# Minibinder mutations against leucine-responsive regulatory protein

The target is the leucine-responsive regulatory protein from Pseudomonadota.

Target sequence: MDGIDKRLLAALQKDAKISIQALAEIAGTSTASVQRRLKVLREAHVIKKEVAILNPKMLELGVTAIVAVELERDRVDQIDAFKRKAREDPQVTHFYCIAGDADFIMIVMARDIEDYEAFTHRFFLADKNVRKYRTSIVVSTEKATMELPI

Starting binder sequence: NKIEEVLEDLPEGIRQIEKVKDYYKRQNGGKLTPKQIEQLVRLFRVFLPQILHQLKKVLEEEEQ

Backbone model:
């Protein structure tokens, strides 16, 4: 992967509908070269997926919560089950195993506080392997991006 | 003391509710709408169960 590829990727993550002609100008190469390079980048899974980025407020997702989660320490085989549950839940938009005081950090999106309350009952309170969870309600999202610093 | 540590989460939940309240007021000319009042009361129902869950776990550990 060279400097031309990096310029293509930087442009694409800002606007995936950019024309081949505009990409060639930005990257400093031919349109034929752009097409070959993009094919290679997709086949190598450097470009993993192309999706629309949606505005949560316009879709009635009014609550974002950051949740620190600690599991019971003597249930190692249950850690994989908890991870699977989190990965499969559409309200969990980000899920991280961390080295800090908690075992995981989760980002949970909900329609309103009532919906978030229901999520905590089914996801945390109903799960006997959850030792502790702590909610932080997001008052303002200052930045949330999928863009990589390339 | 583990029980005292759990109880410190209650002031933290109250601080979060106050911060959300202040944010709502800034958006609405210094006042809360009836909907915003309902949301603030609902936040108490979010924070209290997580504290009670942790208290239960701490008390269960003492019986070990």
């Amino acid at each position: 992967m060279d400097g031309i590829d990096k310029r293509l990727l930087a442009a694409l993550q800002k606007d995936a509908k950019i024309s081949i002609q505009a990409l060639a100008e930005i990257a400093g190469t031919s349109t034929a070269s752009v097409q070959r390079r993009l094919k290679v980048l997709r086949e190598a899974h450097v470009i993993k997926k192309e999706v629309a980025i949606l505005n949560p407020k316009m879709l009635e997702l009014g609550v974002t919560a950051i949740v620190a989660v600690e599991l019971e320490r003597d249930r190692v085989d249950q850690i994989d089950a908890f991870k699977r549950k989190a990965r499969e839940d559409p309200q969990v938009t980000h899920f991280y195993c961390i080295a800090g005081d908690a075992d995981f950090i989760m980002i949970v999106m909900a329609r309103d506080i009532e919906d978030y309350e229901a999520f905590t009952h089914r996801f945390f309170l109903a799960d006997k392997n959850v030792r502790k969870y702590r909610t932080s309600i997001v008052v303002s999202t200052e930045k949330a991006t999928m863009e990589l610093p390339i | 003391n583990k029980i005292e540590e759990v109880l410190e989460d209650l002031p933290e939940g109250i601080r979060q509710i106050e911060k959300v309240k202040d944010y709502y007021k800034r958006q609405n000319g210094g006042k809360l709408t009836p909907k915003q009042i309902e949301q603030l009361v609902r936040l108490f129902r979010v924070f209290l169960p997580q504290i009670l869950h942790q208290l239960k776990k701490v008390l269960e550990e003492e019986e070990q």

All structures and changes in binding described here are computed predictions, not measurements.

Trial 1. K57W replaces a lysine in the binder's second helix that forms a salt bridge with target Glu72, hydrogen-bonds to the backbone of target Lys128 and lies against target Arg131. Predicted affinity stays about the same, and the starting design remains the running best. Trp57 rests against Glu72 and Arg131 without the polar bonds, so either those bonds contribute little or the broad ring makes up for them.

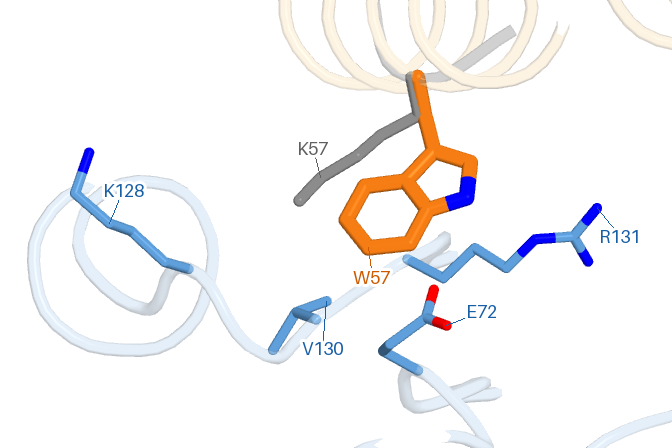
K57W, with the old side chain in gray, the new one in orange, and target Glu72, Lys128, Val130 and Arg131 in blue. These views use one predicted model apiece and draw its polar contacts as dashes; the description keeps to bonds found in a majority of the models.

Trial 2. R45H and F47Y change binder Arg45, which is salt-bridged to target Glu117, and binder Phe47, which sits against target Thr135. There is no real change in predicted affinity, and neither mutation is kept. His45 still touches Glu117 but gives up the salt bridge, while Tyr47 stays on Thr135. The salt bridge may be dispensable, although the mutations could also offset each other.

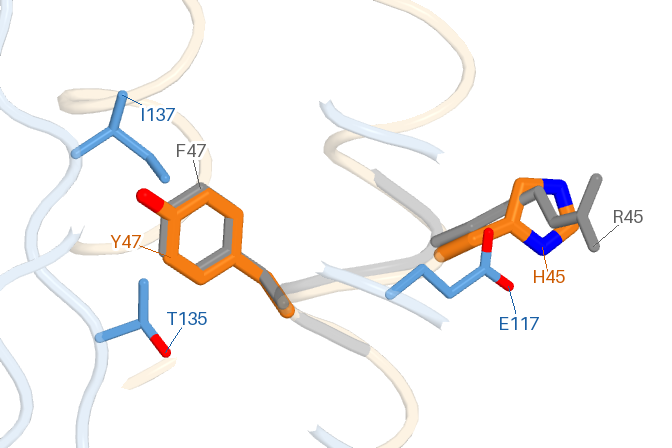
F47Y and R45H with target Glu117, Thr135 and Ile137.

Trial 3. R42H comes with Q50E. Binder Arg42 lies against Ile113 and Glu114 on a target helix and forms salt bridges with Glu114 and Glu117. Binder Gln50 touches Tyr133 and Arg134 on a target strand and hydrogen-bonds to the backbone and side chain of its Thr135. Predicted affinity increases, making this the running best. His42 keeps the packing and trades the salt bridges for a hydrogen bond to Glu117. Glu50 keeps the glutamine's bonds and adds packing against Thr135. An acid plausibly suits this arginine-bearing strand, but the gain cannot be assigned to either mutation alone.

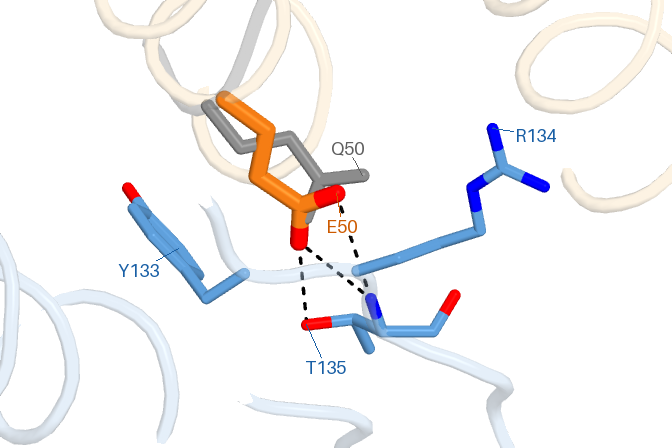
Q50E beside target Tyr133, Arg134 and Thr135.

Trial 4. V20M alters a first-helix valine touching target Ile137, and E61Q alters a glutamate that pairs with target Arg131 while sitting near the like-charged target Glu72. The pair decreases predicted affinity and is dropped. Met20 reaches target Val139 as well as Ile137, whereas Gln61 makes no lasting contact. Losing the salt bridge may cost more than relieving the repulsion gains, or the longer methionine may fit less well.

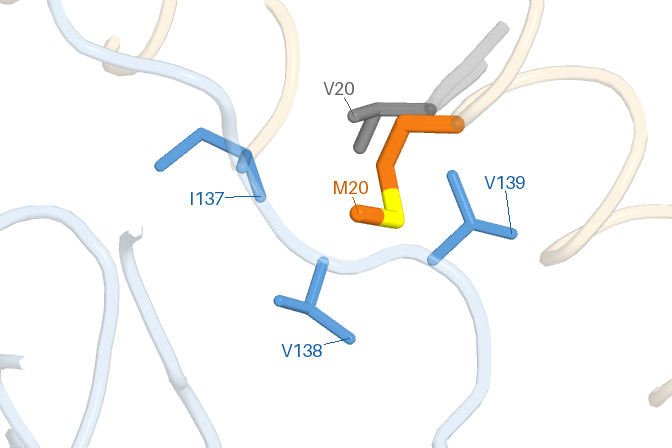
V20M near target Ile137, Val138 and Val139.

Trial 5. Q54E puts a negative charge on a binder residue that rests against target Lys132. Predicted affinity increases, and the mutation joins the running best. Glu54 keeps that packing and forms salt bridges with target Lys132 and Arg134, while binder Asp9 and Glu50 make further contact with Arg134. Because glutamine and glutamate are so close in shape and nothing else is mutated, attraction to the basic strand is the likely cause.

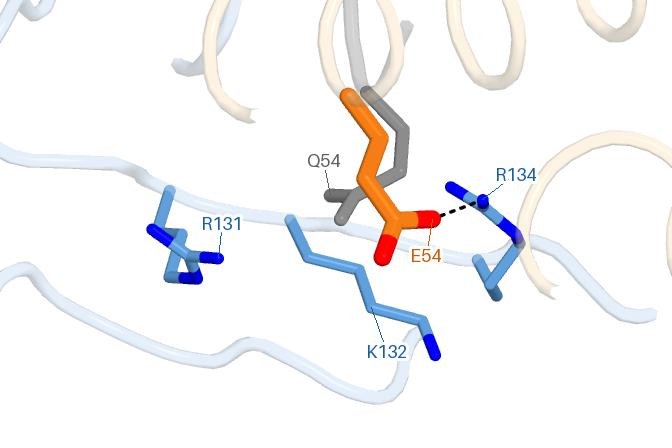
Q54E with target Arg131, Lys132 and Arg134.

Trial 6. I17S and E54S place serines at binder Ile17, which has no regular contact with the target, and binder Glu54, which pairs with target Lys132 and Arg134. Predicted affinity decreases sharply, so both are discarded. The binder can no longer be placed reliably on the target, leaving no new contacts to interpret. Serine cannot make the salt bridges, and removing an isoleucine may also weaken the binder's own core.

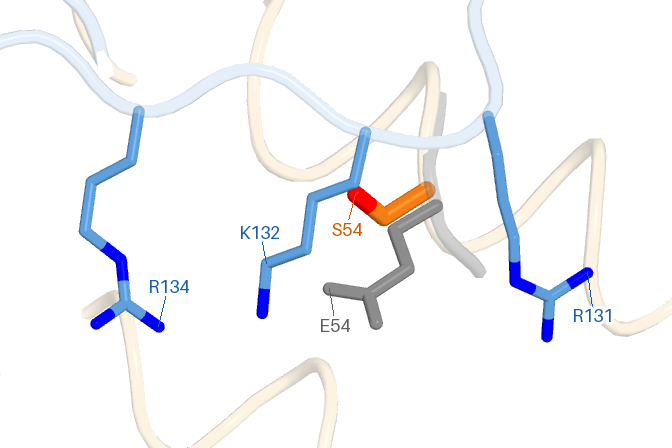
E54S with target Arg131, Lys132 and Arg134.

Trial 7. H42R and E54R replace the histidine that hydrogen-bonds to target Glu117 and the glutamate that bridges target Lys132 and Arg134. The result is a large decrease in predicted affinity, and the running best stands. Arg42 regains a salt bridge with Glu117, but Arg54 brings positive charge close to Lys132 and Arg134. That repulsion is the likeliest cause, in line with trial 5, though the return to Arg42 may contribute.

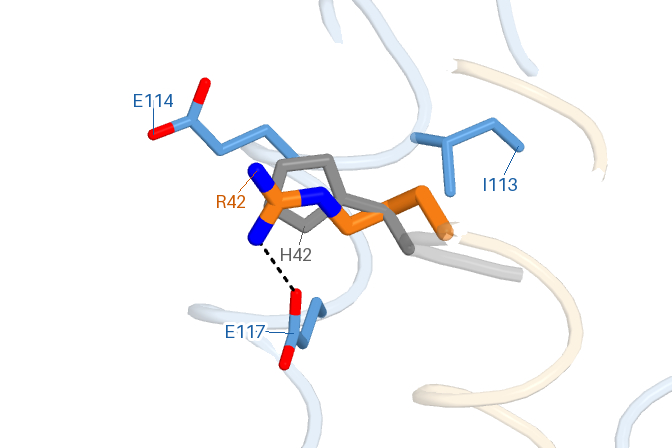
H42R beside target Ile113, Glu114 and Glu117.

Trial 8. Q16H changes a binder glutamine that hydrogen-bonds to the target backbone at Thr135 and Ile137, and K57Y changes the lysine contacting target Glu72, Lys128 and Arg131. Predicted affinity decreases steeply, and neither is retained. His16 lies against target Ser136 and Ile137 and keeps the Ile137 bond, but loses the one to Thr135. Tyr57 loses the Glu72 salt bridge. Since tryptophan is tolerated at position 57 in trial 1, suspicion falls mainly on the loss of Gln16, whose amide can both donate and accept hydrogen bonds along a strand.

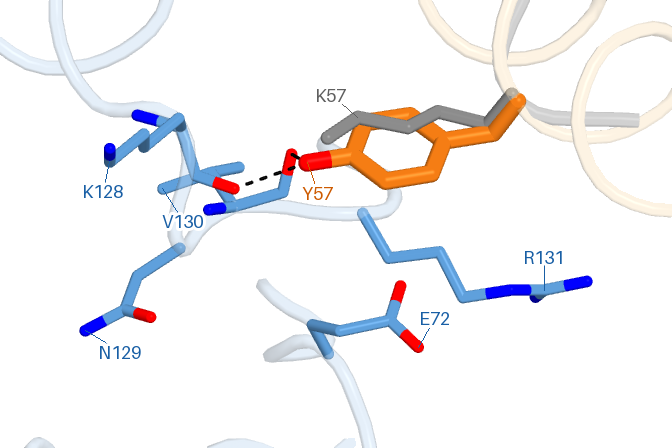
K57Y among target Glu72, Lys128, Asn129, Val130 and Arg131.

Trial 9. F47L swaps the binder ring lying on target Thr135 for a smaller aliphatic side chain. Predicted affinity is essentially unchanged, and Phe47 stays. Leu47 only grazes Thr135, while binder Arg45 picks up a salt bridge with target Glu117. An aromatic ring does not appear essential here.

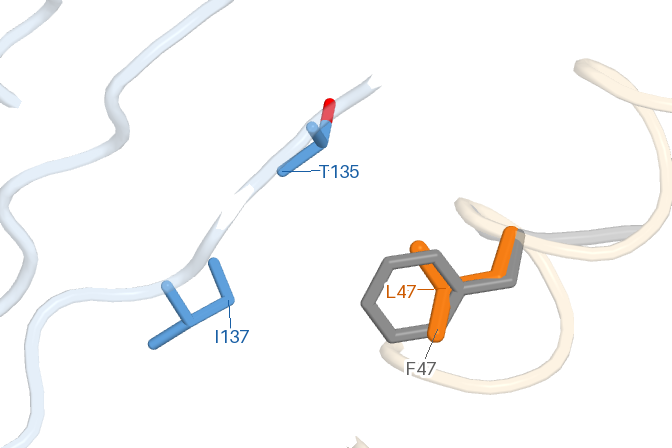
F47L near target Thr135 and Ile137.

Trial 10. I51E introduces an acid at a binder isoleucine that has only marginal contact with target Arg134. Predicted affinity decreases greatly, and the mutation is rejected. Glu51 does form a salt bridge with Arg134, so the contacts do not explain the loss. The isoleucine may help hold the binder's helices together, or another acid may be costly so close to binder Glu50 and Glu54.

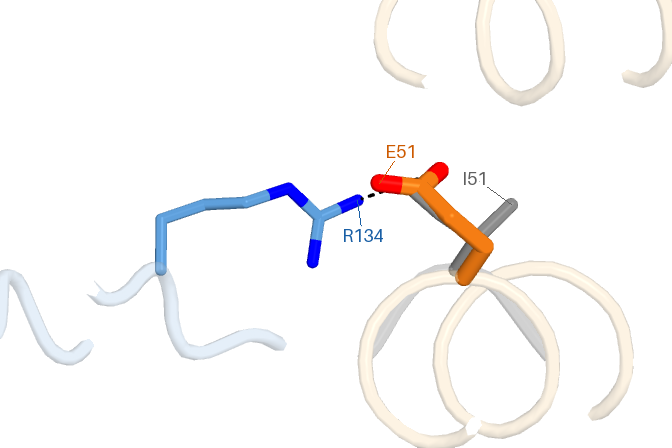
I51E beside target Arg134.

Trial 11. Q39L replaces a glutamine that touches target Asp112 and Ile113 and hydrogen-bonds to the Ile113 backbone. K57Q removes the binder charge paired with target Glu72. A large decrease in predicted affinity follows, and the running best is unchanged. The modelled complex is too uncertain for its contacts to be read. Leucine's side chain cannot make the backbone bond, which is one possible cause, but the effect of Gln57 cannot be separated from it.

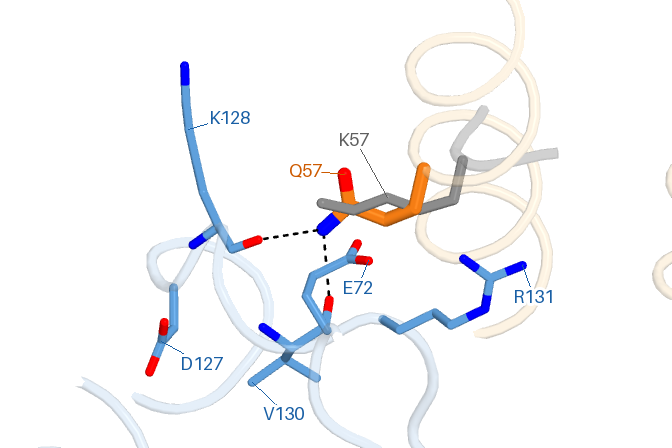
K57Q among target Glu72, Asp127, Lys128, Val130 and Arg131.

Trial 12. G13D and P49A change a first-helix glycine with no consistent target contact and a second-helix proline that just brushes target Leu125 and Tyr133. Predicted affinity increases, and both enter the running best. Asp13 forms a salt bridge with target Arg134, which also pairs with binder Glu50 now instead of Glu54. Binder Arg45 gains a salt bridge with target Glu117, and Ala49 touches the target as lightly as the proline did. The benefit may come from the added charge, from steadier helices once glycine and proline are gone, or from both.

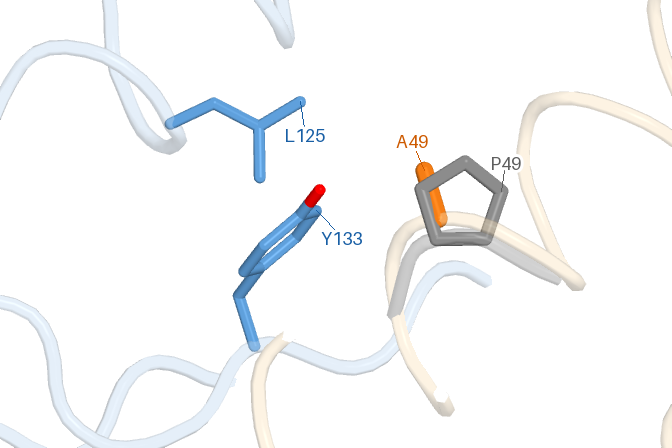
P49A near target Leu125 and Tyr133.

Trial 13. Q39Y replaces the binder glutamine that lies against target Asp112 and Ile113 and now hydrogen-bonds to the target backbone at Ile113 and Glu114. This decreases predicted affinity, so Gln39 is retained. Tyr39 merely rests on Ile113, and several other packing contacts shift, with binder Val20 and Leu43 parting from target Ile137 and Ile113, respectively. The start of this target helix seems to prefer an amide that bonds to its backbone over a bulky ring.

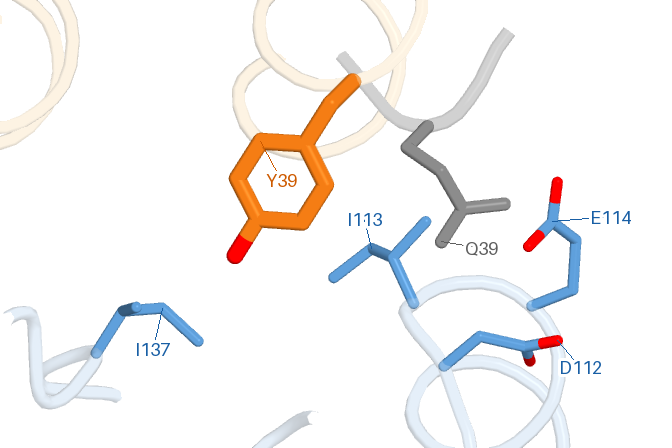
Q39Y with target Asp112, Ile113, Glu114 and Ile137.

Trial 14. Y24G removes a binder ring in slight contact with target Ile113. E50R reverses the charge of a residue that lies along target Tyr133 to Thr135, pairing with Arg134 and hydrogen-bonding to Thr135. Predicted affinity decreases sharply, and both are set aside. Gly24 has no stable contact, Arg50 touches only Tyr133, and binder Asp13 loses its salt bridge to Arg134. Disruption of the polar network on the strand probably matters, and glycine may also loosen the first helix.

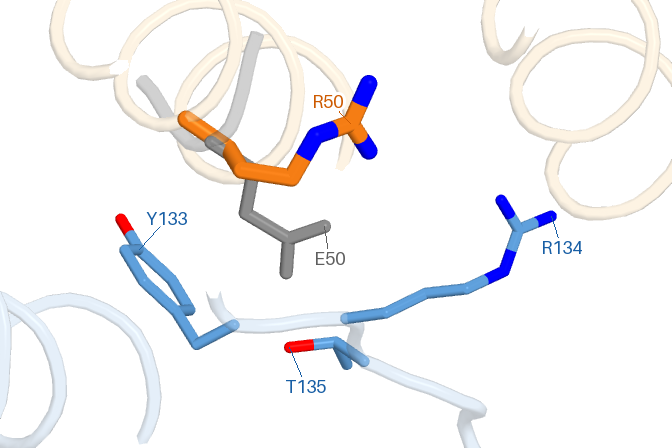
E50R beside target Tyr133, Arg134 and Thr135.

Trial 15. F47Y and E50T alter the binder ring on target Thr135 and the glutamate bonded to target Arg134 and Thr135. Predicted affinity decreases, leaving the running best in place. Tyr47 adds a hydrogen bond to the Thr135 backbone, but Thr50 reaches only target Tyr133, and binder Glu54 loses its salt bridge with target Lys132. As F47Y is part of a neutral pair in trial 2, the short, uncharged threonine is the more likely cause.

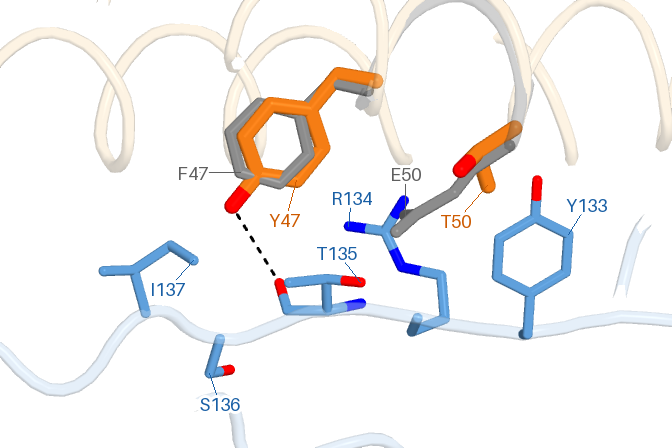
E50T and F47Y along target Tyr133, Arg134, Thr135, Ser136 and Ile137.

Trial 16. R26A and K35Y change binder Arg26, which makes no persistent target contact, and binder Lys35, which scarcely reaches target Asp112. Predicted affinity holds about level, and neither is adopted. Ala26 remains out of contact, while Tyr35 hydrogen-bonds to Asp112. A bond at the rim of the interface may add little because water competes for the same groups.

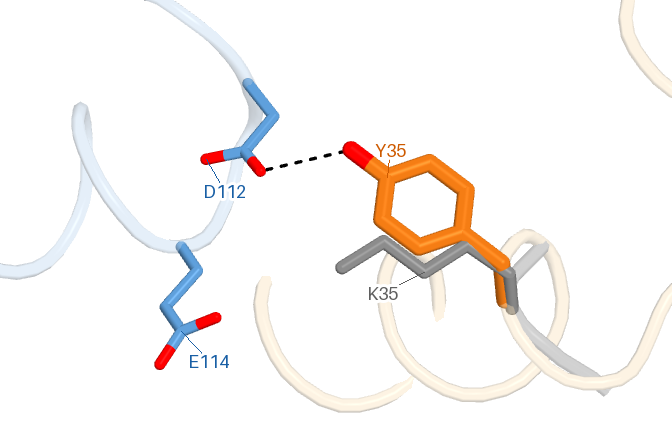
K35Y near target Asp112 and Glu114.

Trial 17. D9Y replaces an aspartate salt-bridged to target Lys132 and Arg134, and E12Q neutralizes a glutamate that skims target Arg134 and Ser136. Little changes in predicted affinity, so the running best keeps both acids. Tyr9 lies against Arg134, and Gln12 has no lasting contact. Ring packing may substitute for the salt bridges, or the binder's remaining acids may already supply enough negative charge.

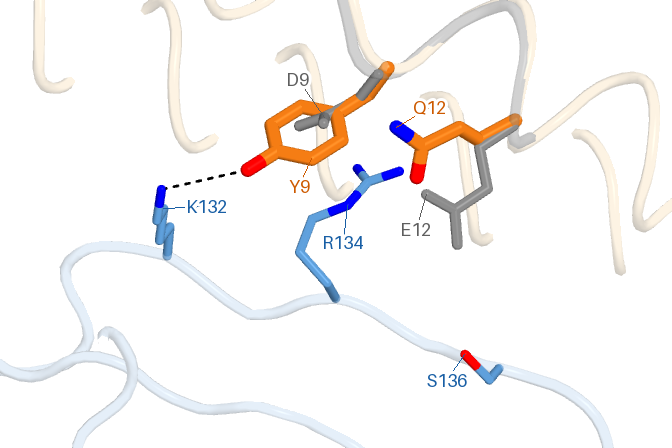
D9Y and E12Q with target Lys132, Arg134 and Ser136.

Trial 18. H42R changes the histidine that touches target Ile113 and Glu114 and bonds to target Glu117, while V46Q changes a valine seated against target Tyr116 and Glu117. Together they cause a large decrease in predicted affinity and are dropped. Arg42 pairs with Glu117, and Gln46 stays on Tyr116 but leaves Glu117 to hydrogen-bond with target Thr120. A longer, polar side chain may fit poorly in the valine's place. However, Arg42 also features in the large loss of trial 7, so it may share the blame.

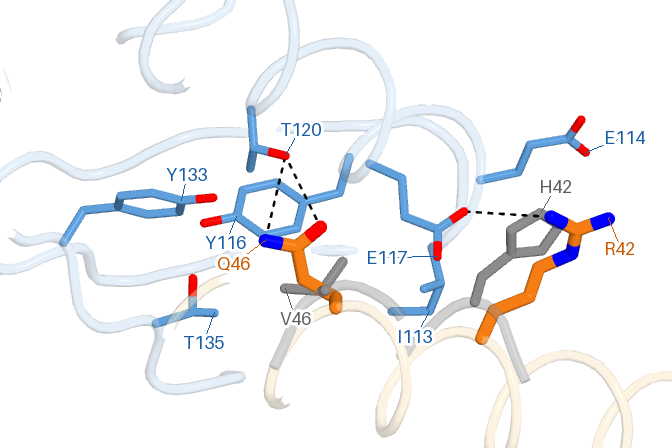
V46Q and H42R with target residues including Ile113, Glu114, Tyr116, Glu117 and Thr120.

Trial 19. D13Q neutralizes a binder partner of target Arg134, and H42K replaces the histidine bonded to target Glu117. Predicted affinity is about the same, and neither mutation is carried forward. Lys42 forms a salt bridge with target Glu114. Gln13 hardly reaches Arg134, which now pairs with binder Glu54 instead of Glu50. Unless the effects cancel, this suggests that the Asp13 salt bridge is dispensable and that positive charge at position 42 is not harmful in itself.

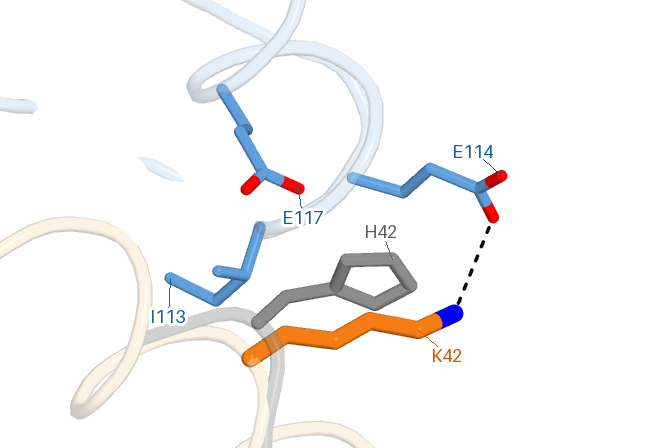
H42K beside target Ile113, Glu114 and Glu117.

The best design overall is the one from trial 12, carrying G13D, R42H, P49A, Q50E and Q54E. Its predicted affinity is far higher than that of the starting design, and its interface is modelled with confidence.

Final binder sequence: NKIEEVLEDLPEDIRQIEKVKDYYKRQNGGKLTPKQIEQLVHLFRVFLAEILHELKKVLEEEEQ

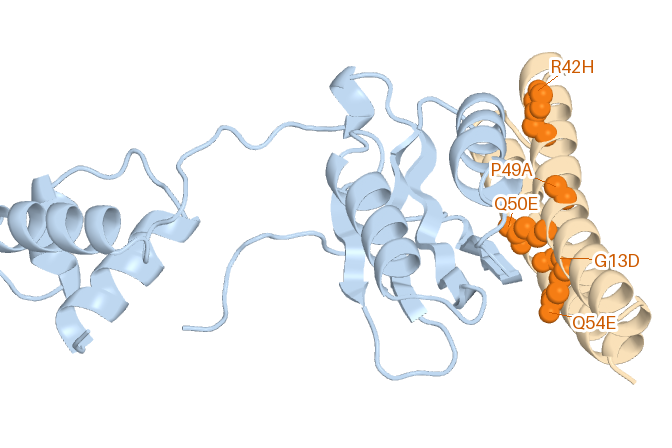
The whole final complex, with the target in pale blue, the binder in pale orange and the side chains that differ from the start as orange spheres.

The predictions favor a binder that meets the target's basic strand, Arg131 to Ile137, with acids and hydrogen bonds. Glutamate at binder position 54 has the clearest support. Glutamate at 50 also appears important, reaching both target Arg134 and Thr135, and glutamine at 16 seems well suited to the strand's backbone. Binder Asp9 and Asp13 add salt bridges but look replaceable. Toward the binder's C-terminus, His53 lies against target Leu125 and Tyr133, Glu61 pairs with target Arg131, and position 57 accepts lysine or tryptophan.

Against the target helix, the predictions favor glutamine at binder position 39 for its backbone bonds, histidine or possibly lysine at 42, and probably a small nonpolar residue such as valine at 46. Binder Val20, Leu43 and Phe47 cover target Ile113, Thr135 and Ile137, with leucine also tolerated at 47. Helix-friendly alanine at 49 is part of a favorable pair.

The clearest changes to avoid in the binder are glutamate in place of Ile51 and tyrosine in place of Gln39. Arginine or a short polar residue at 50 or 54, arginine at 42, and small replacements for Ile17 or Tyr24 also accompany lower predicted affinity, though only paired mutations test them. A new salt bridge or hydrogen bond does not by itself ensure a predicted gain, especially when it costs a hydrophobic side chain.